# Fitting a nanobody to a greasy patch with charged edges

How do you cover a patch of leucines and methionines when glutamates and glutamines line its edge? Hydrocarbon gains from leaving water, but a buried polar group needs a new partner. That is the problem posed by our target, a Fis family transcriptional regulator from a Bacteroidota bacterium. Every structure and change in binding here is computed rather than measured.

Here is the target: MMEVIALAGVVLSQASKLKENETVGKAVEGVIKWIGSALGKPSAREKLQQIEANQQVEDNVNSIKANLEFVLEDNQALQSQLAAKLEELQNLMQKEGIPMPSKTNTMNITGNENIGFQDINAQGNINITR

And here is our starting nanobody: QVQLQESGGGLVQAGGSLRLSCAASGTSILFSTAGWYRQAPGKEREFVATIDFQDITKYADSVKGRFTISRDNAKNTVYLQMNSLKPEDTAVYYCAVRSVLRPEEVYWGQGTQVTVSS

Folding the sequences together gives this model.
Amino acid sequence: MMEVIALAGVVLSQASKLKENETVGKAVEGVIKWIGSALGKPSAREKLQQIEANQQVEDNVNSIKANLEFVLEDNQALQSQLAAKLEELQNLMQKEGIPMPSKTNTMNITGNENIGFQDINAQGNINITR
Amino acid sequence: QVQLQESGGGLVQAGGSLRLSCAASGTSILFSTAGWYRQAPGKEREFVATIDFQDITKYADSVKGRFTISRDNAKNTVYLQMNSLKPEDTAVYYCAVRSVLRPEEVYWGQGTQVTVSS
């Protein structure tokens, strides 16, 4: 259950970028709509709209994750529904060749930039912990 | 039907390098934790490396600095780059995948032999 909510949080954090693809974007909208319905609060819907608008994404995603923890606790049916929505998204992302954006610099490195694509000093500090 | 197919094993001299691949079919690795495990003759299977859906990696102490786990989500494939190989790395290497969406289901490959000669 905790991993599914963590995964939903990553999807929400990347929602504006994932929606750049029309097909994947529809699946992302499906996840967002489901979350809004499951939480059932105008304030949750407002925060989801802000996430889609790339506004205060970190704070809003953290709030949504906390609400999901309370709503999904001891509710296997809702947990299964969220997993199903995320599975639909996963399958479409795979079909479209769209990677999940990474928290590490490794995904930025594979972006194939022709410039000095990362500062060694910045990456050296990141090597300390994960 | 989920299948994991390892490749890239073989015989290599100490100090050499190999890259193992694990191609998944029937499931996506995108929302999964993938890993490599190994079993030497007469020993229990031991952890080597994992990479989760956020690309966070973990390594056994015995391989840190020499091995690098990675994945290519577009190819649905997990890799293990093995450098500075030692005779002690000789083992059958197994790929494993576990989806965040179905965490009770762990899939294993059939293994690929890595033999490091002195």

Numbering runs sequentially along each chain, with no antibody scheme. Residues belong to the binder unless I assign them to the target. Each mutant is built on the running best, initially this starting design.

## T33N

We begin in CDR1, the first binding loop, where T33 grazes target E3. With T33N, the predicted interaction is severely undermined. The binder docks differently and N33 finds no steady partner, though so faint an original contact hardly explains the loss.

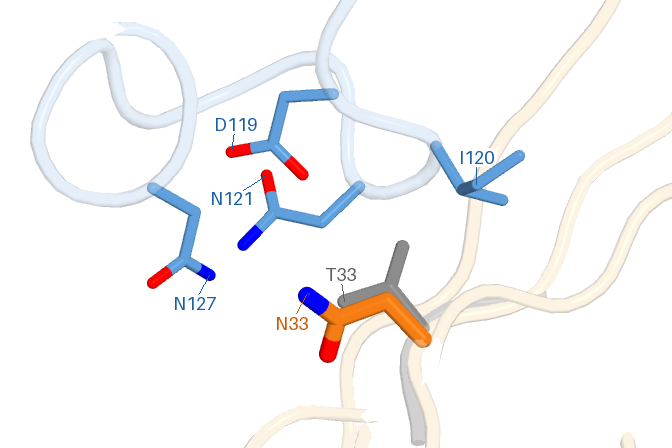
T33N with target D119, I120, N121 and N127, showing the old side chain in gray, the new in orange and target residues in blue. Here and below, any dashes link polar atoms that lie close in one sampled model; a bond that most other predictions lack is treated as absent in the text.

## A34L

Next door, A34 has no lasting contact with the target. The modelled interface for A34L is likely better than that of the running best, so we keep it. Leucine makes no steady contact either, but the pose shifts. Perhaps it acts through packing within the nanobody.

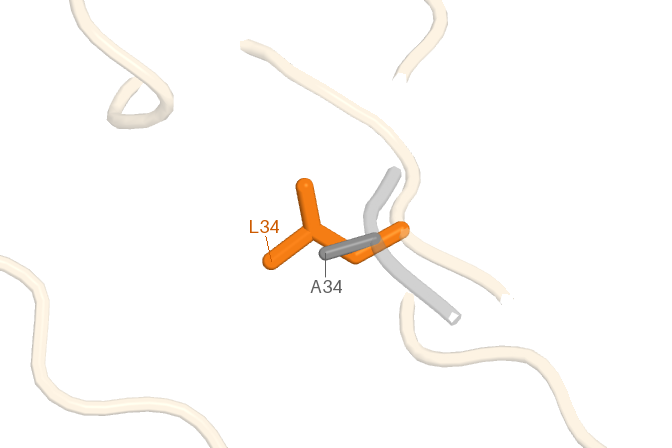
A34L, with no target residue near enough to draw.

## S28F and D55G

S28 in CDR1 rests against target Q90 and hydrogen-bonds to target Q94, while D55 in CDR2 touches target S102. This mutant is predicted to bind less tightly than the running best. F28 adds target N91 but loses the hydrogen bond, and G55 only brushes target K103 and N105. Either mutation could be responsible.

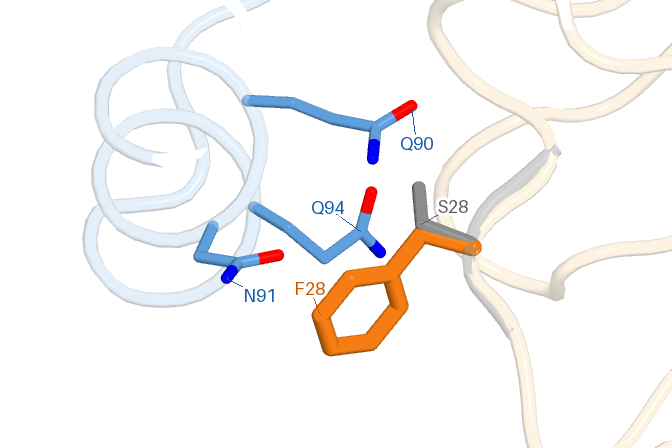
S28F with target Q90, N91 and Q94.

## F53L and I56V

In CDR2, F53 lies against target L7 and V10, and I56 has no steady partner. Computed affinity decreases relative to the running best. L53 merely skims target L7 and M100, while V56 meets target K103. Leucine may be too small here, although the paired mutation clouds that inference.

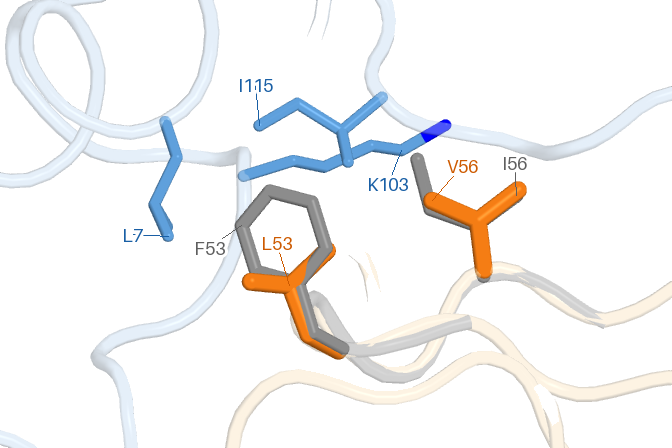
F53L and I56V with target L7, K103 and I115.

## T33N alongside L34

With L34 in place, T33 still just reaches target E3. Predicted affinity for T33N is badly compromised. N33 meets target G116 in a different pose, suggesting that asparagine unsettles the docking in this background too.

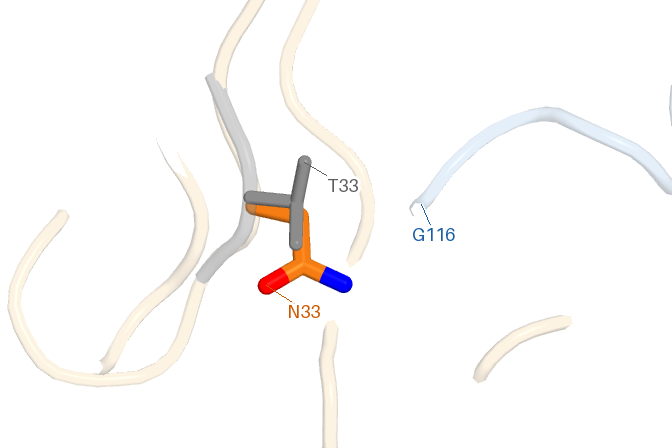
T33N with target G116.

## F31G

F31 in CDR1 nestles among target L7, L86, L89, Q90, M93 and M100, and its backbone hydrogen-bonds to that glutamine. F31G greatly weakens the modelled interaction. No reliable pose emerges, plausibly because removing the ring leaves a hydrophobic pocket empty.

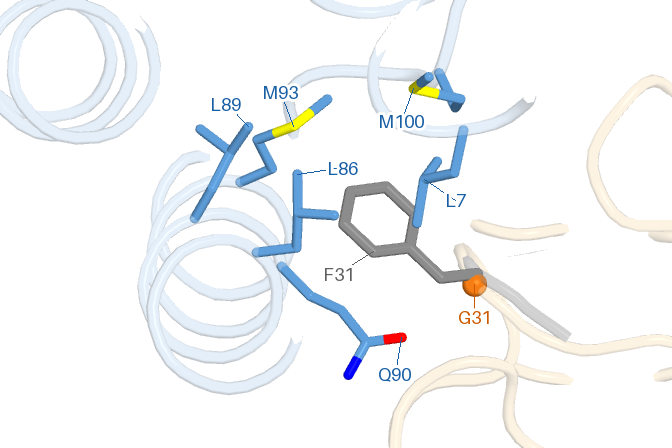
F31G with target L7, L86, L89, Q90, M93 and M100.

## S28F and R98K

Recall that S28 hydrogen-bonds to target Q94. In CDR3, R98 forms a salt bridge with target E3. This pair's computed interface is likely worse than the running best's. F28 spreads over target Q90, N91, Q94 and K95, and K98 lies against target F117. Both polar links disappear, and the added packing apparently fails to compensate.

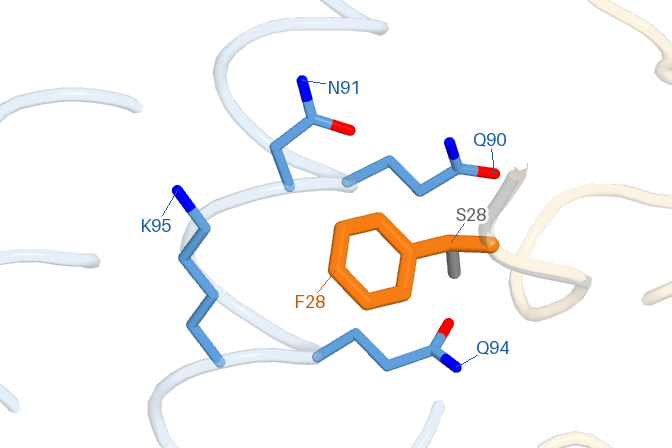
S28F with target Q90, N91, Q94 and K95.

## T33N and T50V

Now take T33, lightly touching target E3, together with T50 in CDR2, which has no stable contact. This mutant is expected to bind more tightly and becomes the running best.

The pose shifts, and N33 hydrogen-bonds to target E3 as R98 loses that partner. F53 also leaves target V10. V50 has no steady contact, yet it alone separates this mutant from the previous T33N design. I infer that valine favors a pose that suits asparagine; whether valine needs asparagine is unknown.

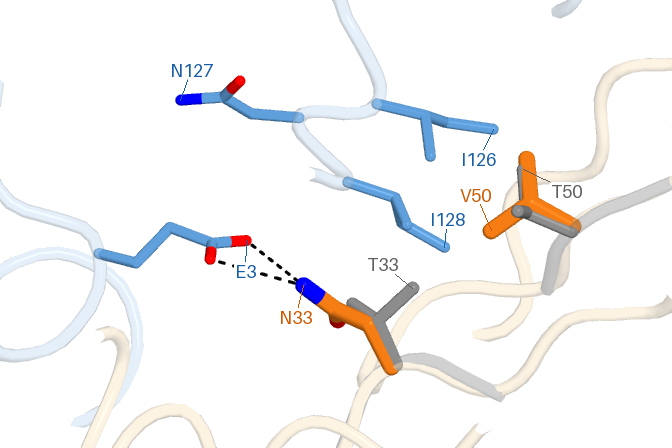
T33N and T50V with target E3, I126, N127 and I128.

## S28N and V50T

S28 retains its bond to target Q94, and V50 still lacks a steady partner. Predicted affinity falls sharply relative to the running best. N28 touches target M93, T50 grazes target I115 and I120, and F31 loses target L86 and its bond to target Q90. This fits N33 depending on V50, though S28N could also contribute.

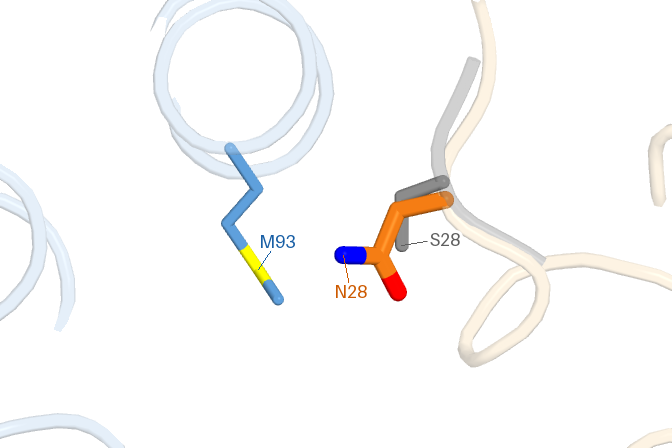
S28N with target M93.

## D52Y and T57V

Neither D52 nor T57, both in CDR2, engages the target consistently. Expected affinity for this pair is compromised. Yet Y52 presses against target I115 and hydrogen-bonds to its backbone, while V57 meets target N108. These contacts do not explain the decline.

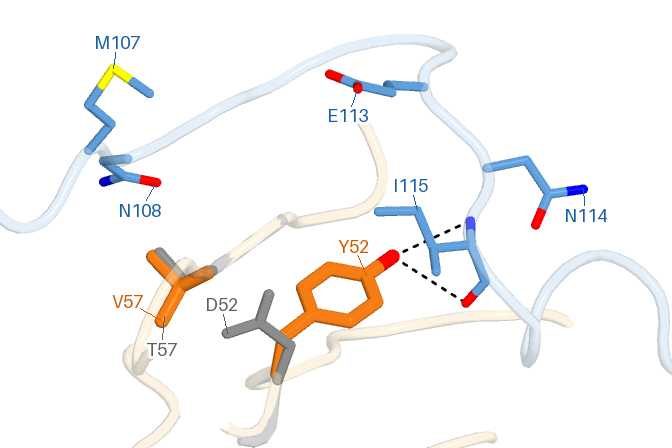
D52Y and T57V with target M107, N108, E113, N114 and I115.

## F31V

We return to F31, seated among the target's leucines and methionines. With F31V, the predicted interaction is deeply undermined, and the binder cannot be placed with confidence. Since glycine fares similarly, being hydrophobic seems insufficient: the pocket probably needs the ring's size and reach.

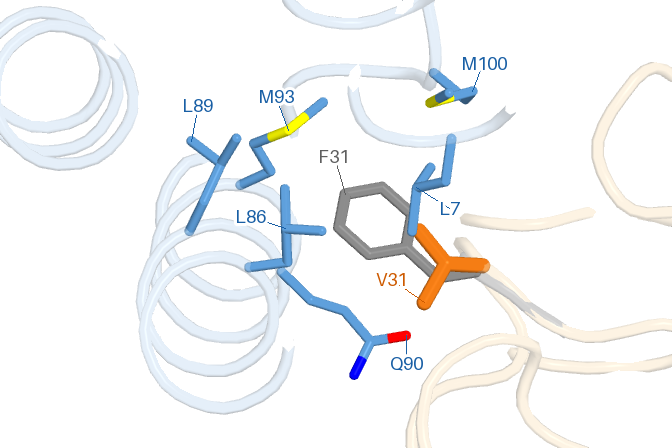
F31V with target L7, L86, L89, Q90, M93 and M100.

## F53W

F53 now touches target A6, L7 and M100. The modelled interface for F53W is likely better than the running best's, and we carry it forward. Tryptophan keeps those partners, reaches target V10 and hydrogen-bonds to target E3. Elsewhere, K58 gains a salt bridge with target E113. The indole probably suits this boundary because it covers hydrocarbon while offering an NH to the glutamate.

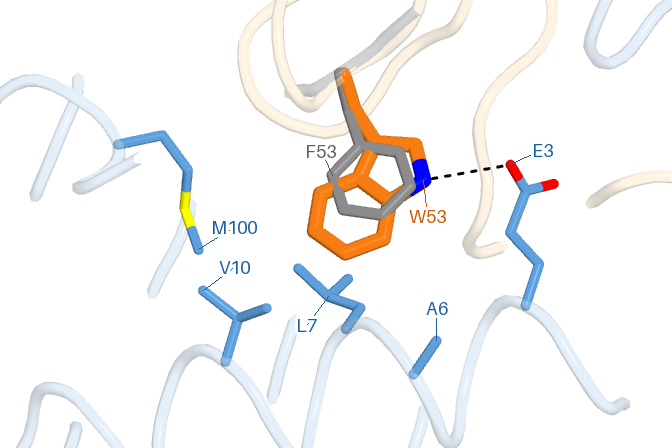
F53W with target E3, A6, L7, V10 and M100.

## Y59F

Y59 in CDR2 makes glancing contact with target I109 and G111. The Y59F mutant is predicted to bind about as tightly as the running best, which stays unchanged. F59 has no steady partner, and K58 loses its salt bridge, suggesting that neither the hydroxyl nor that bridge matters much.

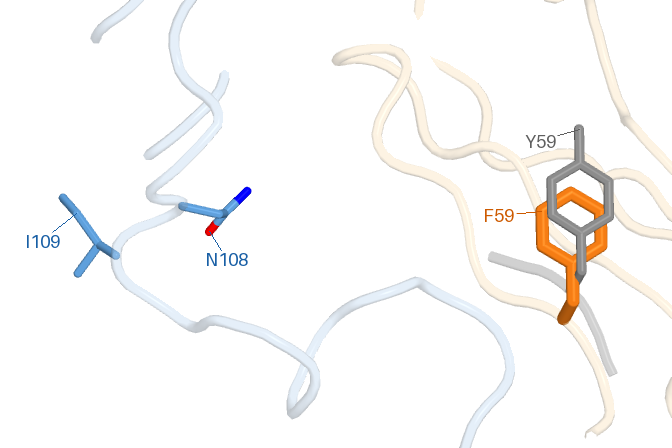
Y59F with target N108 and I109.

## D55N

D55 sits at the fringe, brushing target S102 and T106. Computed affinity with D55N roughly matches the running best, so aspartate stays. N55 makes no lasting contact, and K58's bridge again disappears. The charge at position 55 seems dispensable.

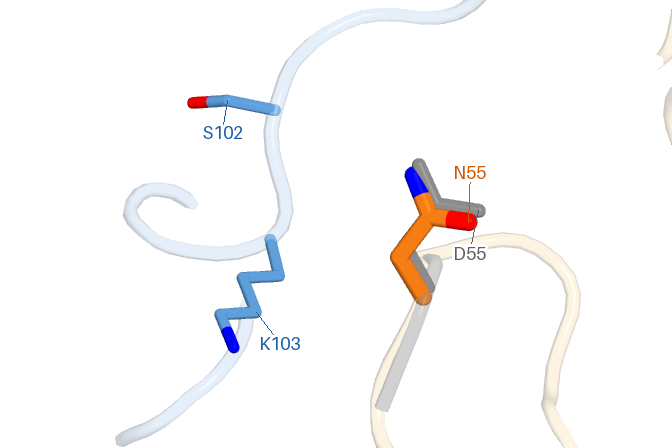
D55N with target S102 and K103.

## V100F and E105F

In CDR3, V100 fits against target E3, V4 and L7, while E105 scarcely reaches target I126. Predicted affinity is heavily compromised, and no dependable pose remains. A ring may crowd position 100, but replacing the charged E105 could also be costly.

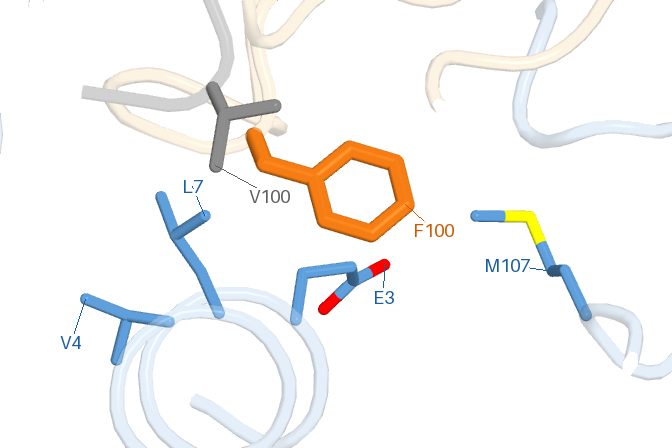
V100F with target E3, V4, L7 and M107.

## What this target wants

The best design carries T33N, A34L, T50V and F53W. It is predicted to bind far better than the start, with a confidently modelled interface.

Here is its sequence: QVQLQESGGGLVQAGGSLRLSCAASGTSILFSNLGWYRQAPGKEREFVAVIDWQDITKYADSVKGRFTISRDNAKNTVYLQMNSLKPEDTAVYYCAVRSVLRPEEVYWGQGTQVTVSS

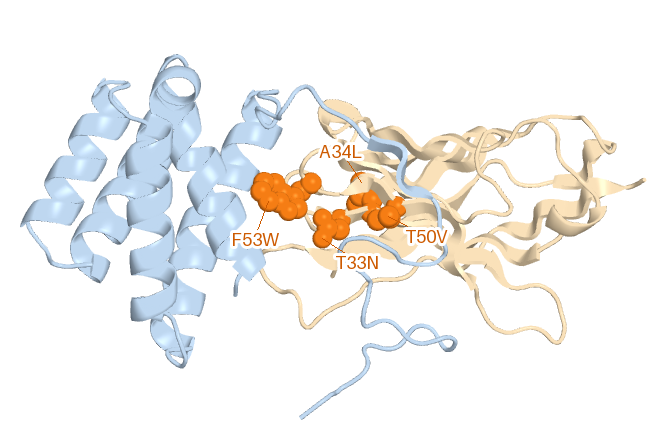
The final complex, with the target pale blue, the binder pale orange and the mutated side chains as orange spheres.

The predictions favor large aromatics against the target's helices: phenylalanine at 31 in the hydrophobic pocket, and tryptophan at 53 where that surface meets target E3. They also favor leucine at 34, and asparagine at 33 provided that valine occupies 50. In the final model, that valine lies against target N114, I115 and F117.

Around this core, the favored design keeps aliphatic L30, V100 and L101, with polar partners at the rim: S28 for target Q94, R98 for target D119 and R102 for target E87.

The predictions argue against shrinking F31 or introducing N33 alone. More tentatively, because the mutations come in pairs, they discourage replacing S28, shrinking position 53 or enlarging V100. What they favor is a filled hydrophobic patch with its polar edge satisfied.